The target is the HicB protein from Chroococcales.

Target sequence: MMKYKGYEAKIEYDEEDRLFFGRVINIKDVIVFDGLSVDELEQAFHEVIDEYLSDCQTLNKTPEKPISQLSSLMSGE

Starting antibody Fv, with VH and VL each numbered sequentially: VH: QVQLVQSGAEVKKPGSSVKVSCKASGYIGRFYQIHWVRQAPGQGLEWMGIIFTYSGHAYYNQRFKGRVTITADESTSTAYMELSSLRSEDTAVYYCARNTVFGIALAYWGQGTLVTVSS VL: DIVMTQTPLSLSVTPGQPASISCRSSQSLLDDNGINLLHWYLQKPGQSPQLLIYKASDRASGVPDRFSGSGSGTDFTLKISRVEAEDVGVYYCMQTFKLPHTFGQGTKLEIK

Here is the predicted structure of the unmutated complex.
Amino acid sequence: MMKYKGYEAKIEYDEEDRLFFGRVINIKDVIVFDGLSVDELEQAFHEVIDEYLSDCQTLNKTPEKPISQLSSLMSGE
Amino acid sequence: QVQLVQSGAEVKKPGSSVKVSCKASGYIGRFYQIHWVRQAPGQGLEWMGIIFTYSGHAYYNQRFKGRVTITADESTSTAYMELSSLRSEDTAVYYCARNTVFGIALAYWGQGTLVTVSS
Amino acid sequence: DIVMTQTPLSLSVTPGQPASISCRSSQSLLDDNGINLLHWYLQKPGQSPQLLIYKASDRASGVPDRFSGSGSGTDFTLKISRVEAEDVGVYYCMQTFKLPHTFGQGTKLEIK
Repeated sequence: MMKYKGYEAKIEYDEEDRLFFGRVINIKDVIVFDGLSVDELEQAFHEVIDEYLSDCQTLNKTPEKPISQLSSLMSGE
Repeated sequence: QVQLVQSGAEVKKPGSSVKVSCKASGYIGRFYQIHWVRQAPGQGLEWMGIIFTYSGHAYYNQRFKGRVTITADESTSTAYMELSSLRSEDTAVYYCARNTVFGIALAYWGQGTLVTVSS
Repeated sequence: DIVMTQTPLSLSVTPGQPASISCRSSQSLLDDNGINLLHWYLQKPGQSPQLLIYKASDRASGVPDRFSGSGSGTDFTLKISRVEAEDVGVYYCMQTFKLPHTFGQGTKLEIK
């Protein structure tokens, strides 16, 4: 589980293509990324989140925030 | 502001190959995908494949059974689709399209490239 | 492959009247984040397709609010509350839940 700026990503390895896929979780926006190594994937994760936040600002869109585990417990998860 | 410009129309003989280019301009970032979609005359849309441009990895619709190759050149912001062993039923308009950062829906489309395969 | 089935394949609408287009998928398009990966496109005559609705119900930038999308899982609907002349064209649903991505057959909308 990768974490950056309050976002989390689920990582999957594709054996056929020997590629790591990442998907940001607990948000409705669809943010995906890939990489050929763990280091590449982590860098891609950081960069895709930074692009997401920048694009939200440019488009006057409030970036979605994932619900934290503590926040979920307080809201009756 | 994102614009996708495709190469011009082509007339090809059966058995040959065609390579269509798709150049992205405007704000493009590094973390996007290019899809290729074709439309035969009077027919619907058919998804051909996708490339993750920062990794260069491509996925293909098996209907084309190894006849399609999708590549990208990040230095020129250009993606390519090559279709080999052309048949008359490959006559179609070929589109490139790009997803938004917020999802994988195809928000930006090229103008289309007519490929005519004449016997 | 996920099969996408649109109904009707053609409709003719008097200007100002509503229109409704159905899209059914052969399997659920709802992902683990609770997102329906189903999108709607309009192809006006002589033009490239353009995105209308994404994630089943979100309007794309610049799309008038007379367009709305609804549904979840396998059954989805695009509605136009008041059809206008510029709405003429072919409407496609598309799934991005699995590779290969697939489109419906299209629904041709005409003004009568």

Every structure described here, and every gain, loss or lack of change in binding, is computed rather than measured.

## Variant 1: CDR-H3 and CDR-L1

With VH Val101 to Ile, VH Ile104 to Thr and VL Asn33 to Tyr, predicted binding is enhanced. VH Ile101 keeps valine's contacts with target Tyr52 and Asp55 and, one carbon larger, also reaches Val48 and Glu51 on the same helix. VH Thr104 only grazes the target, while VL Tyr33 trades backbone hydrogen bonds for packing against target Arg23 and Ile25. Fuller coverage of the helix may explain the gain, although the mutations are not separated. All three carry forward as the current lead.

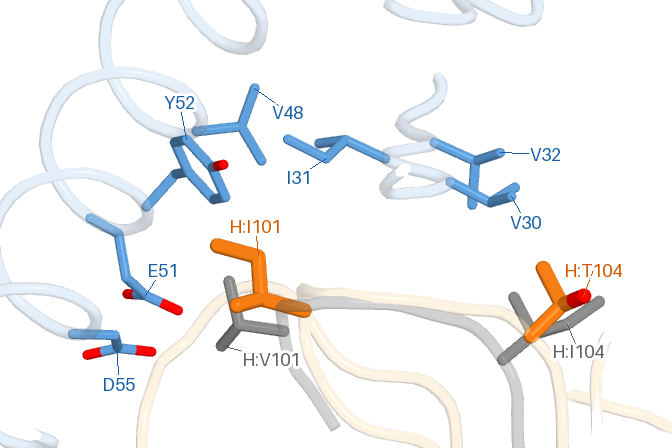
VH Val101 to Ile and Ile104 to Thr near target Val30, Val48 and Tyr52, with old side chains gray, new ones orange and target residues blue. Throughout, dashed lines are the polar contacts of just the one model drawn; the text follows the consensus of the predictions, so the two can differ.

## Variant 2: VH position 102

On mutating VH Phe102 to Leu, predicted binding drops sharply. The phenylalanine lies against target Asp29, Tyr52, Asp55, Cys56, Leu59 and Lys61, and its backbone pairs with target Val30. The variant yields no reliable model of the complex, but leucine probably cannot fill the space occupied by the broad ring. Phenylalanine stays.

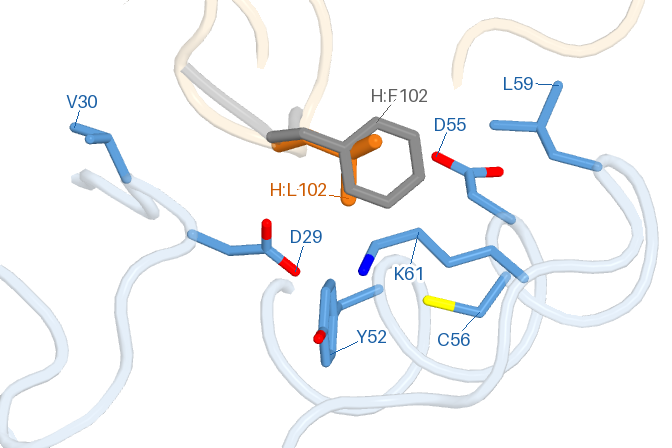
VH Phe102 to Leu among target Asp29, Tyr52, Cys56 and Leu59.

## Variant 3: CDR-H1, CDR-H3 and CDR-L1

The variant combining VH Phe31 to His, VH Gly103 to Ile and VL Tyr33 to Asn brings no predicted gain or loss. VH His31 adds hydrogen bonds to target Glu47 and Glu51 but loses contact with Ala44. VH Ile103 keeps the backbone bond to target Val30, and VL Asn33 recovers its hydrogen bonds. Gains and losses may cancel, and the current lead stands.

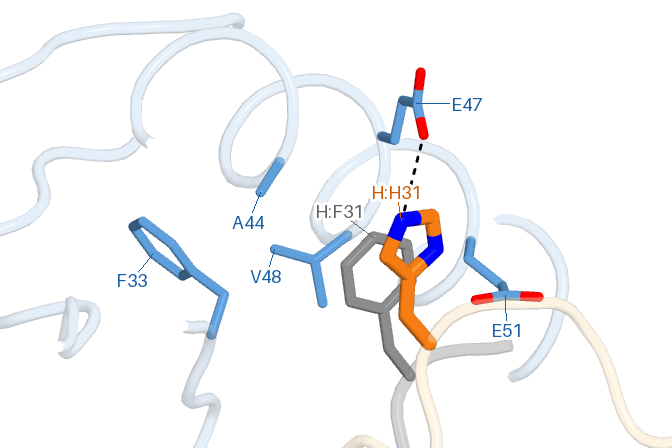
VH Phe31 to His beside target Ala44, Glu47, Val48 and Glu51.

## Variant 4: CDR-H2, CDR-L1 and CDR-L2

For VH Ser55 to His, VL Asp31 to Glu and VL Lys55 to Tyr, computed affinity is far below that of the current lead. Three polar contacts are at stake: VH Ser55 with target Asp34, VL Asp31 with target Arg23, and VL Lys55 with the backbone of target Lys28. Such bonds depend on reach and geometry, which larger replacements could upset, but no dependable structure shows which matters. None is kept.

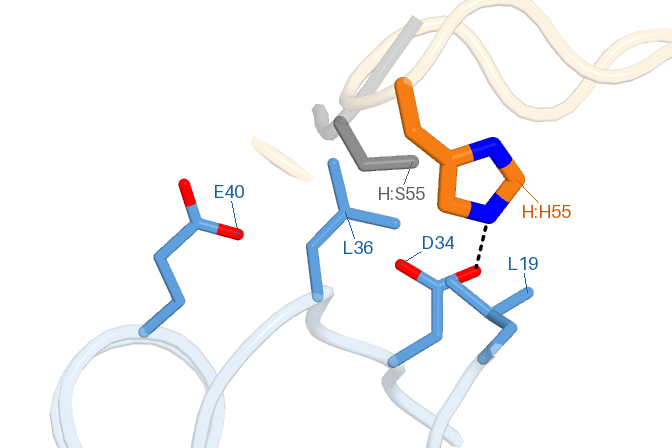
VH Ser55 to His near target Leu19, Asp34, Leu36 and Glu40.

## Variant 5: CDR-H1 and CDR-L1

In the presence of VH Ile28 to Thr and VL Tyr33 to Asn, modelled binding improves. The amide of VL Asn33 hydrogen-bonds to the backbone of target Val24 and Asn26 while still touching Ile25. Elsewhere, VH His57 leaves target Leu19 for Gly35, Leu36 and a hydrogen bond to Asp34. VH residue 28 makes no lasting contact in either form, so any contribution from it is presumably indirect. Both mutations join the current lead.

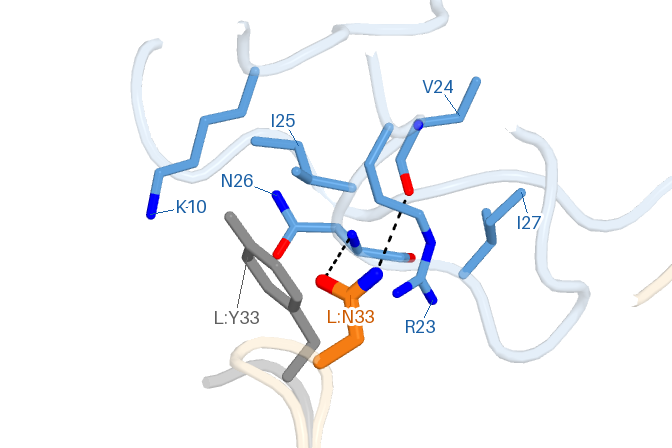
VL Tyr33 to Asn beside target Val24, Ile25 and Asn26.

## Variant 6: VH position 52

On changing VH Phe52 to Tyr, predicted binding goes down. The ring still meets target Phe21 and Asp34 but loses Phe33, and VH His57 gives up its newly gained contacts. The added hydroxyl may fit poorly against this partly aromatic surface. Phenylalanine is retained.

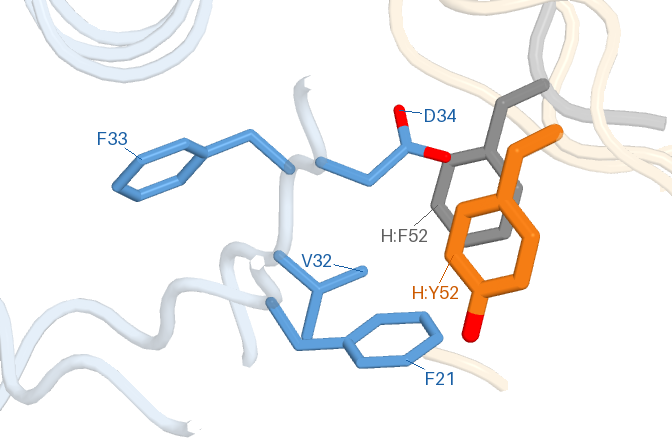
VH Phe52 to Tyr against target Phe21, Phe33 and Asp34.

## Variant 7: CDR-H1, CDR-H2 and CDR-L1

The variant with VH Gly29 to Pro, VH His57 to Lys and VL Asn33 to Asp is predicted to bind far worse and is dropped. It cannot be placed reliably on the target, so explanations are tentative. Proline restricts a flexible backbone, lysine may not reproduce histidine's fit at target Asp34 and Leu36, and aspartate lacks the amide that lets asparagine donate hydrogen bonds to backbone carbonyls.

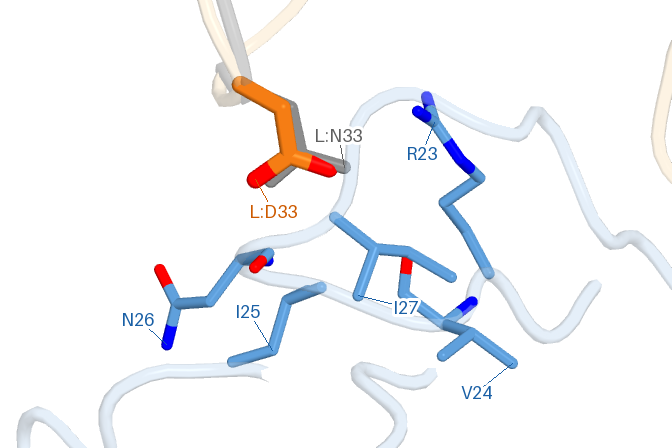
VL Asn33 to Asp, superimposed on the earlier design's pose, near target Val24, Ile25 and Asn26.

## Variant 8: CDR-H2, CDR-H3 and CDR-L1

With VH His57 to Arg, VH Ile101 to Val and VL Leu37 to Phe, expected affinity is much lower than the current lead's. VH Arg57 forms salt bridges with target Asp34 and Glu40, and VL Phe37 adds contact with target Arg23. However, VH Val101 loses its packing on the helix, and VH Phe52 parts from target Phe21. The new charge pairs apparently cannot make up for these losses, and the variant is set aside.

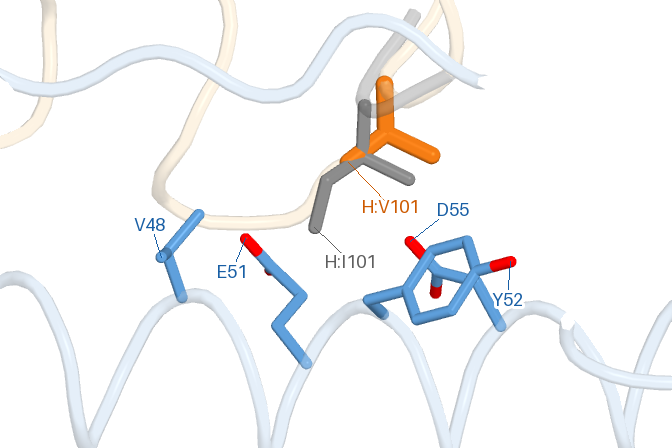
VH Ile101 to Val beside target Val48, Glu51, Tyr52 and Asp55.

## Variant 9: CDR-H1 and CDR-H2

In the presence of VH Gly29 to His, VH Phe31 to Tyr and VH His57 to Leu, predicted binding is greatly diminished. In the current lead, VH Phe31 nestles among target Phe33, Ala44 and Val48, where a hydroxyl may be hard to accommodate. Leucine also cannot make histidine's hydrogen bond to target Asp34. Without a trustworthy structure the cause remains open, and none of the three is adopted.

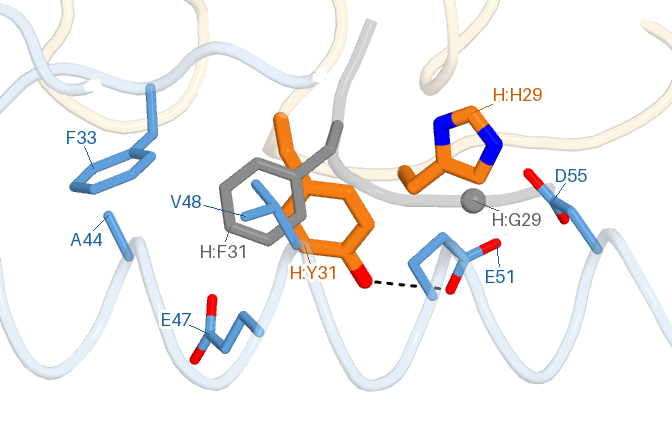
VH Phe31 to Tyr and Gly29 to His near target Phe33, Ala44, Val48 and Glu51.

## Variant 10: VH position 30

On changing VH Arg30 to Lys, computed binding stays about level. Lysine preserves both the salt bridge with target Glu47 and the backbone hydrogen bond to target Glu51, suggesting that either positive side chain serves. The current lead keeps arginine.

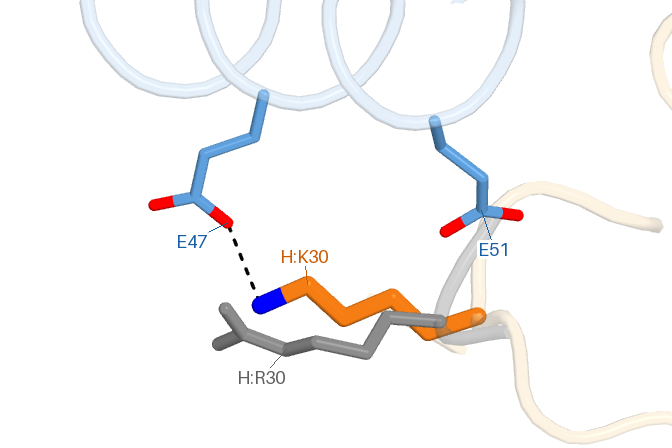
VH Arg30 to Lys with target Glu47 and Glu51.

## Variant 11: VH position 103

The VH Gly103 to Asn variant is predicted to bind better and becomes the current lead. The backbone hydrogen bond with target Val30 persists, and the new side chain also rests against that valine. This extra packing, which glycine cannot offer, is the likely source of the gain.

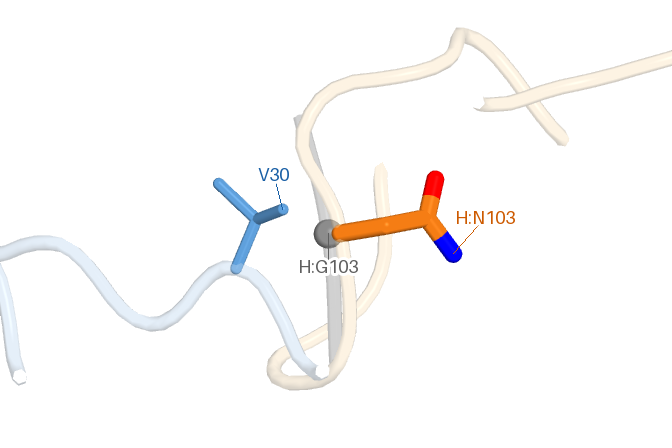
VH Gly103 to Asn beside target Val30.

## Variant 12: VH positions 55 and 59

For VH Ser55 to Gln with VH Tyr59 to Glu, modelled affinity is lower than the current lead's. VH Gln55 touches target Glu40 and Ala44 but forfeits serine's hydrogen bond to Asp34. VH Glu59 contacts target Leu19 while bringing negative charge close to Asp17 and Asp34. Repulsion and the lost bond may both contribute, and neither mutation is kept.

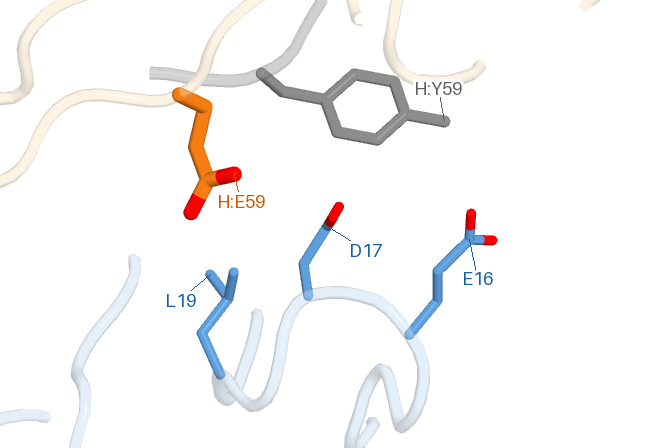
VH Tyr59 to Glu near target Glu16, Asp17 and Leu19.

## Variant 13: CDR-H2 and CDR-L2

With VH Thr53 to Met, VH Ala58 to Pro and VL Lys55 to Asp, predicted binding is enhanced. Neither VH position contacts the target consistently, and VL Asp55 loses lysine's hydrogen bond to the backbone of target Lys28, so direct contacts do not explain the result. VH Tyr54 does gain a hydrogen bond to target Glu47, perhaps through an adjustment of its loop. All three mutations carry forward.

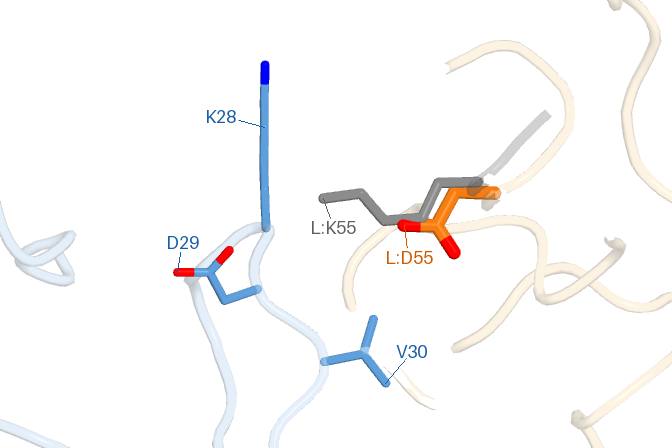
VL Lys55 to Asp near target Lys28, Asp29 and Val30.

## Variant 14: CDR-H1 and CDR-L2

On introducing VH Phe31 to His, VH Gln33 to Phe and VL Asp55 to Lys, predicted binding falls steeply. The contacts give little reason: VH His31 hydrogen-bonds to target Glu47, VH Phe33 meets target Val32, and VL Lys55 regains its bond to target Lys28. Histidine does lose contact with target Phe33, but it also appeared in the neutral variant 3 and cannot be assigned the blame alone. The current lead is unchanged.

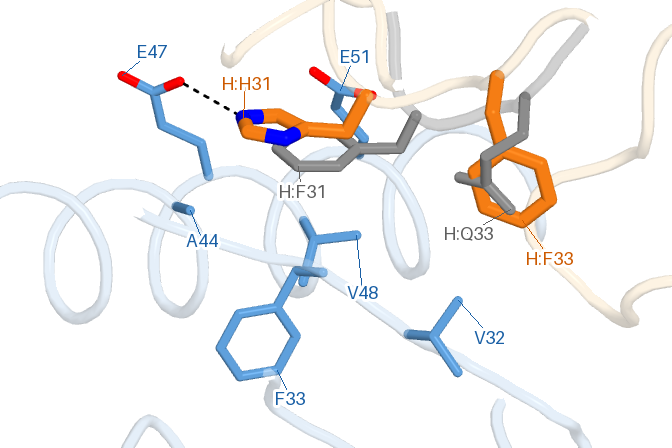
VH Phe31 to His and Gln33 to Phe near target Val32, Phe33, Glu47 and Glu51.

## Variant 15: CDR-L1 and CDR-L3

The variant pairing VL Asp31 to Ala with VL Leu99 to Asp is expected to bind much worse and is discarded. Alanine removes the salt bridge with target Arg23, while aspartate gives up leucine's hydrophobic contact with target Phe21. The antibody also shifts on the target, suggesting that one or both contacts help to position it.

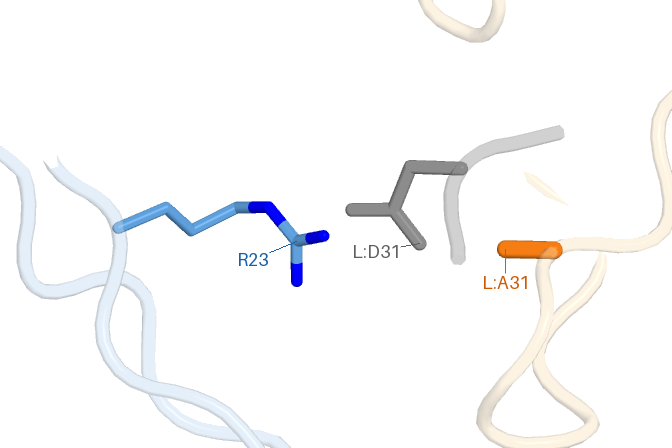
VL Asp31 to Ala beside target Arg23.

## Variant 16: CDR-H1, CDR-H2 and CDR-L3

For VH Tyr27 to Ala, VH Tyr54 to Asp and VL Leu99 to Lys, computed affinity is similar to the current lead's. Yet VH Ala27 loses hydrogen bonds to target Glu51 and Asp55, VH Asp54 sits near the like-charged target Asp34, and VL Lys99 only brushes target Phe21. The contacts do not account for this tolerance. The mutations are not carried forward.

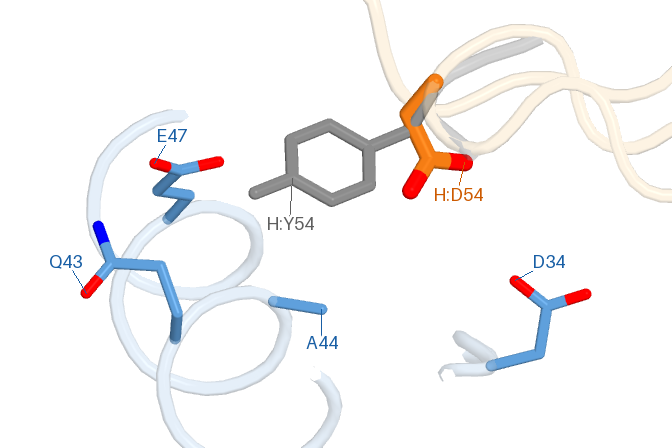
VH Tyr54 to Asp near target Asp34, Ala44 and Glu47.

## Variant 17: VH positions 101 and 103

In the presence of VH Ile101 to Val and VH Asn103 to Gly, modelled binding is much weaker. VH Val101 no longer lies against target Val48, Glu51, Tyr52 and Asp55, and VH Gly103 loses both the packing and the backbone bond at target Val30. Together, the larger side chains probably help to seat CDR-H3, and both are retained.

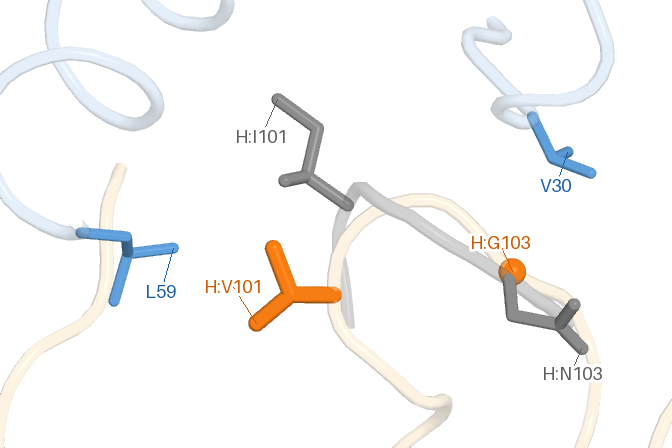
VH Ile101 to Val and Asn103 to Gly near target Val30 and Leu59, with the old binder superimposed on the new pose.

## Variant 18: CDR-H1, CDR-H2 and CDR-L1

On combining VH Arg30 to Gly, VH Tyr59 to Asn and VL Ile35 to Trp, predicted binding drops sharply. Glycine cannot form the salt bridge with target Glu47, asparagine is probably too small to span target Asp17, Leu19 and Phe21 as tyrosine does, and tryptophan may crowd target Lys28. No credible complex emerges to distinguish these possibilities, and the current lead stands.

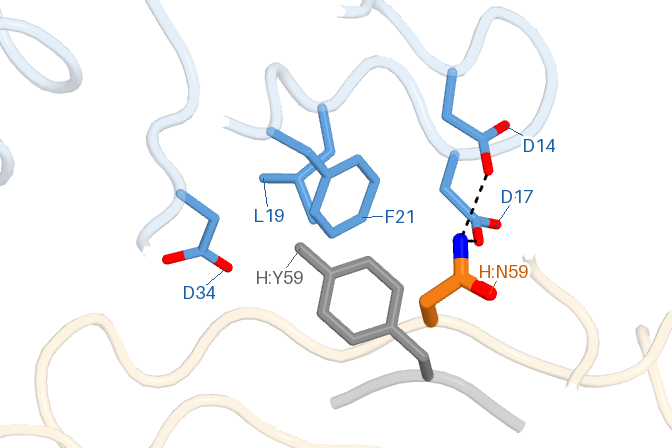
VH Tyr59 to Asn near target Asp17, Leu19, Phe21 and Asp34.

## The resulting design

The best design overall is variant 13, predicted to bind far better than the start. It carries VH Ile28 to Thr, Thr53 to Met, Ala58 to Pro, Val101 to Ile, Gly103 to Asn and Ile104 to Thr, together with VL Lys55 to Asp.

Final sequence: VH: QVQLVQSGAEVKKPGSSVKVSCKASGYTGRFYQIHWVRQAPGQGLEWMGIIFMYSGHPYYNQRFKGRVTITADESTSTAYMELSSLRSEDTAVYYCARNTIFNTALAYWGQGTLVTVSS VL: DIVMTQTPLSLSVTPGQPASISCRSSQSLLDDNGINLLHWYLQKPGQSPQLLIYDASDRASGVPDRFSGSGSGTDFTLKISRVEAEDVGVYYCMQTFKLPHTFGQGTKLEIK

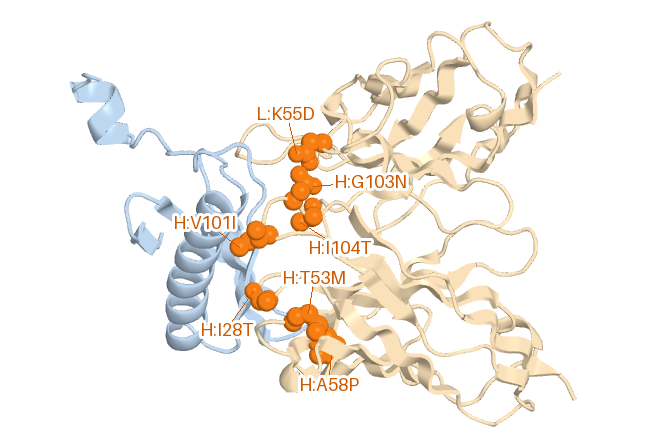
The final complex, with the target pale blue, the binder pale orange and side chains that differ from the start as orange spheres.

The predictions favor a CDR-H3 that packs fully between the target's helix and its Val30 loop, with isoleucine at VH 101, phenylalanine at VH 102 and asparagine at VH 103. Single mutations support the last two, as they do phenylalanine at VH 52 and either arginine or lysine at VH 30, opposite target Glu47.

Evidence elsewhere comes from combined mutations and is less certain. It favors phenylalanine at VH 31 against the helix, serine at VH 55 and tyrosine at VH 59 bonding to target Asp34, aspartate at VL 31 facing target Arg23, and asparagine at VL 33 for the target's backbone.

The changes to avoid, by these predictions, are smaller side chains at VH 101 to 103, an added hydroxyl at VH 52 and, more tentatively, negative charge at VH 59 or removal of the salt bridges to target Arg23 and Glu47. New polar contacts bring no predicted gain in the variants that give up hydrophobic packing at VH 31 or VH 101.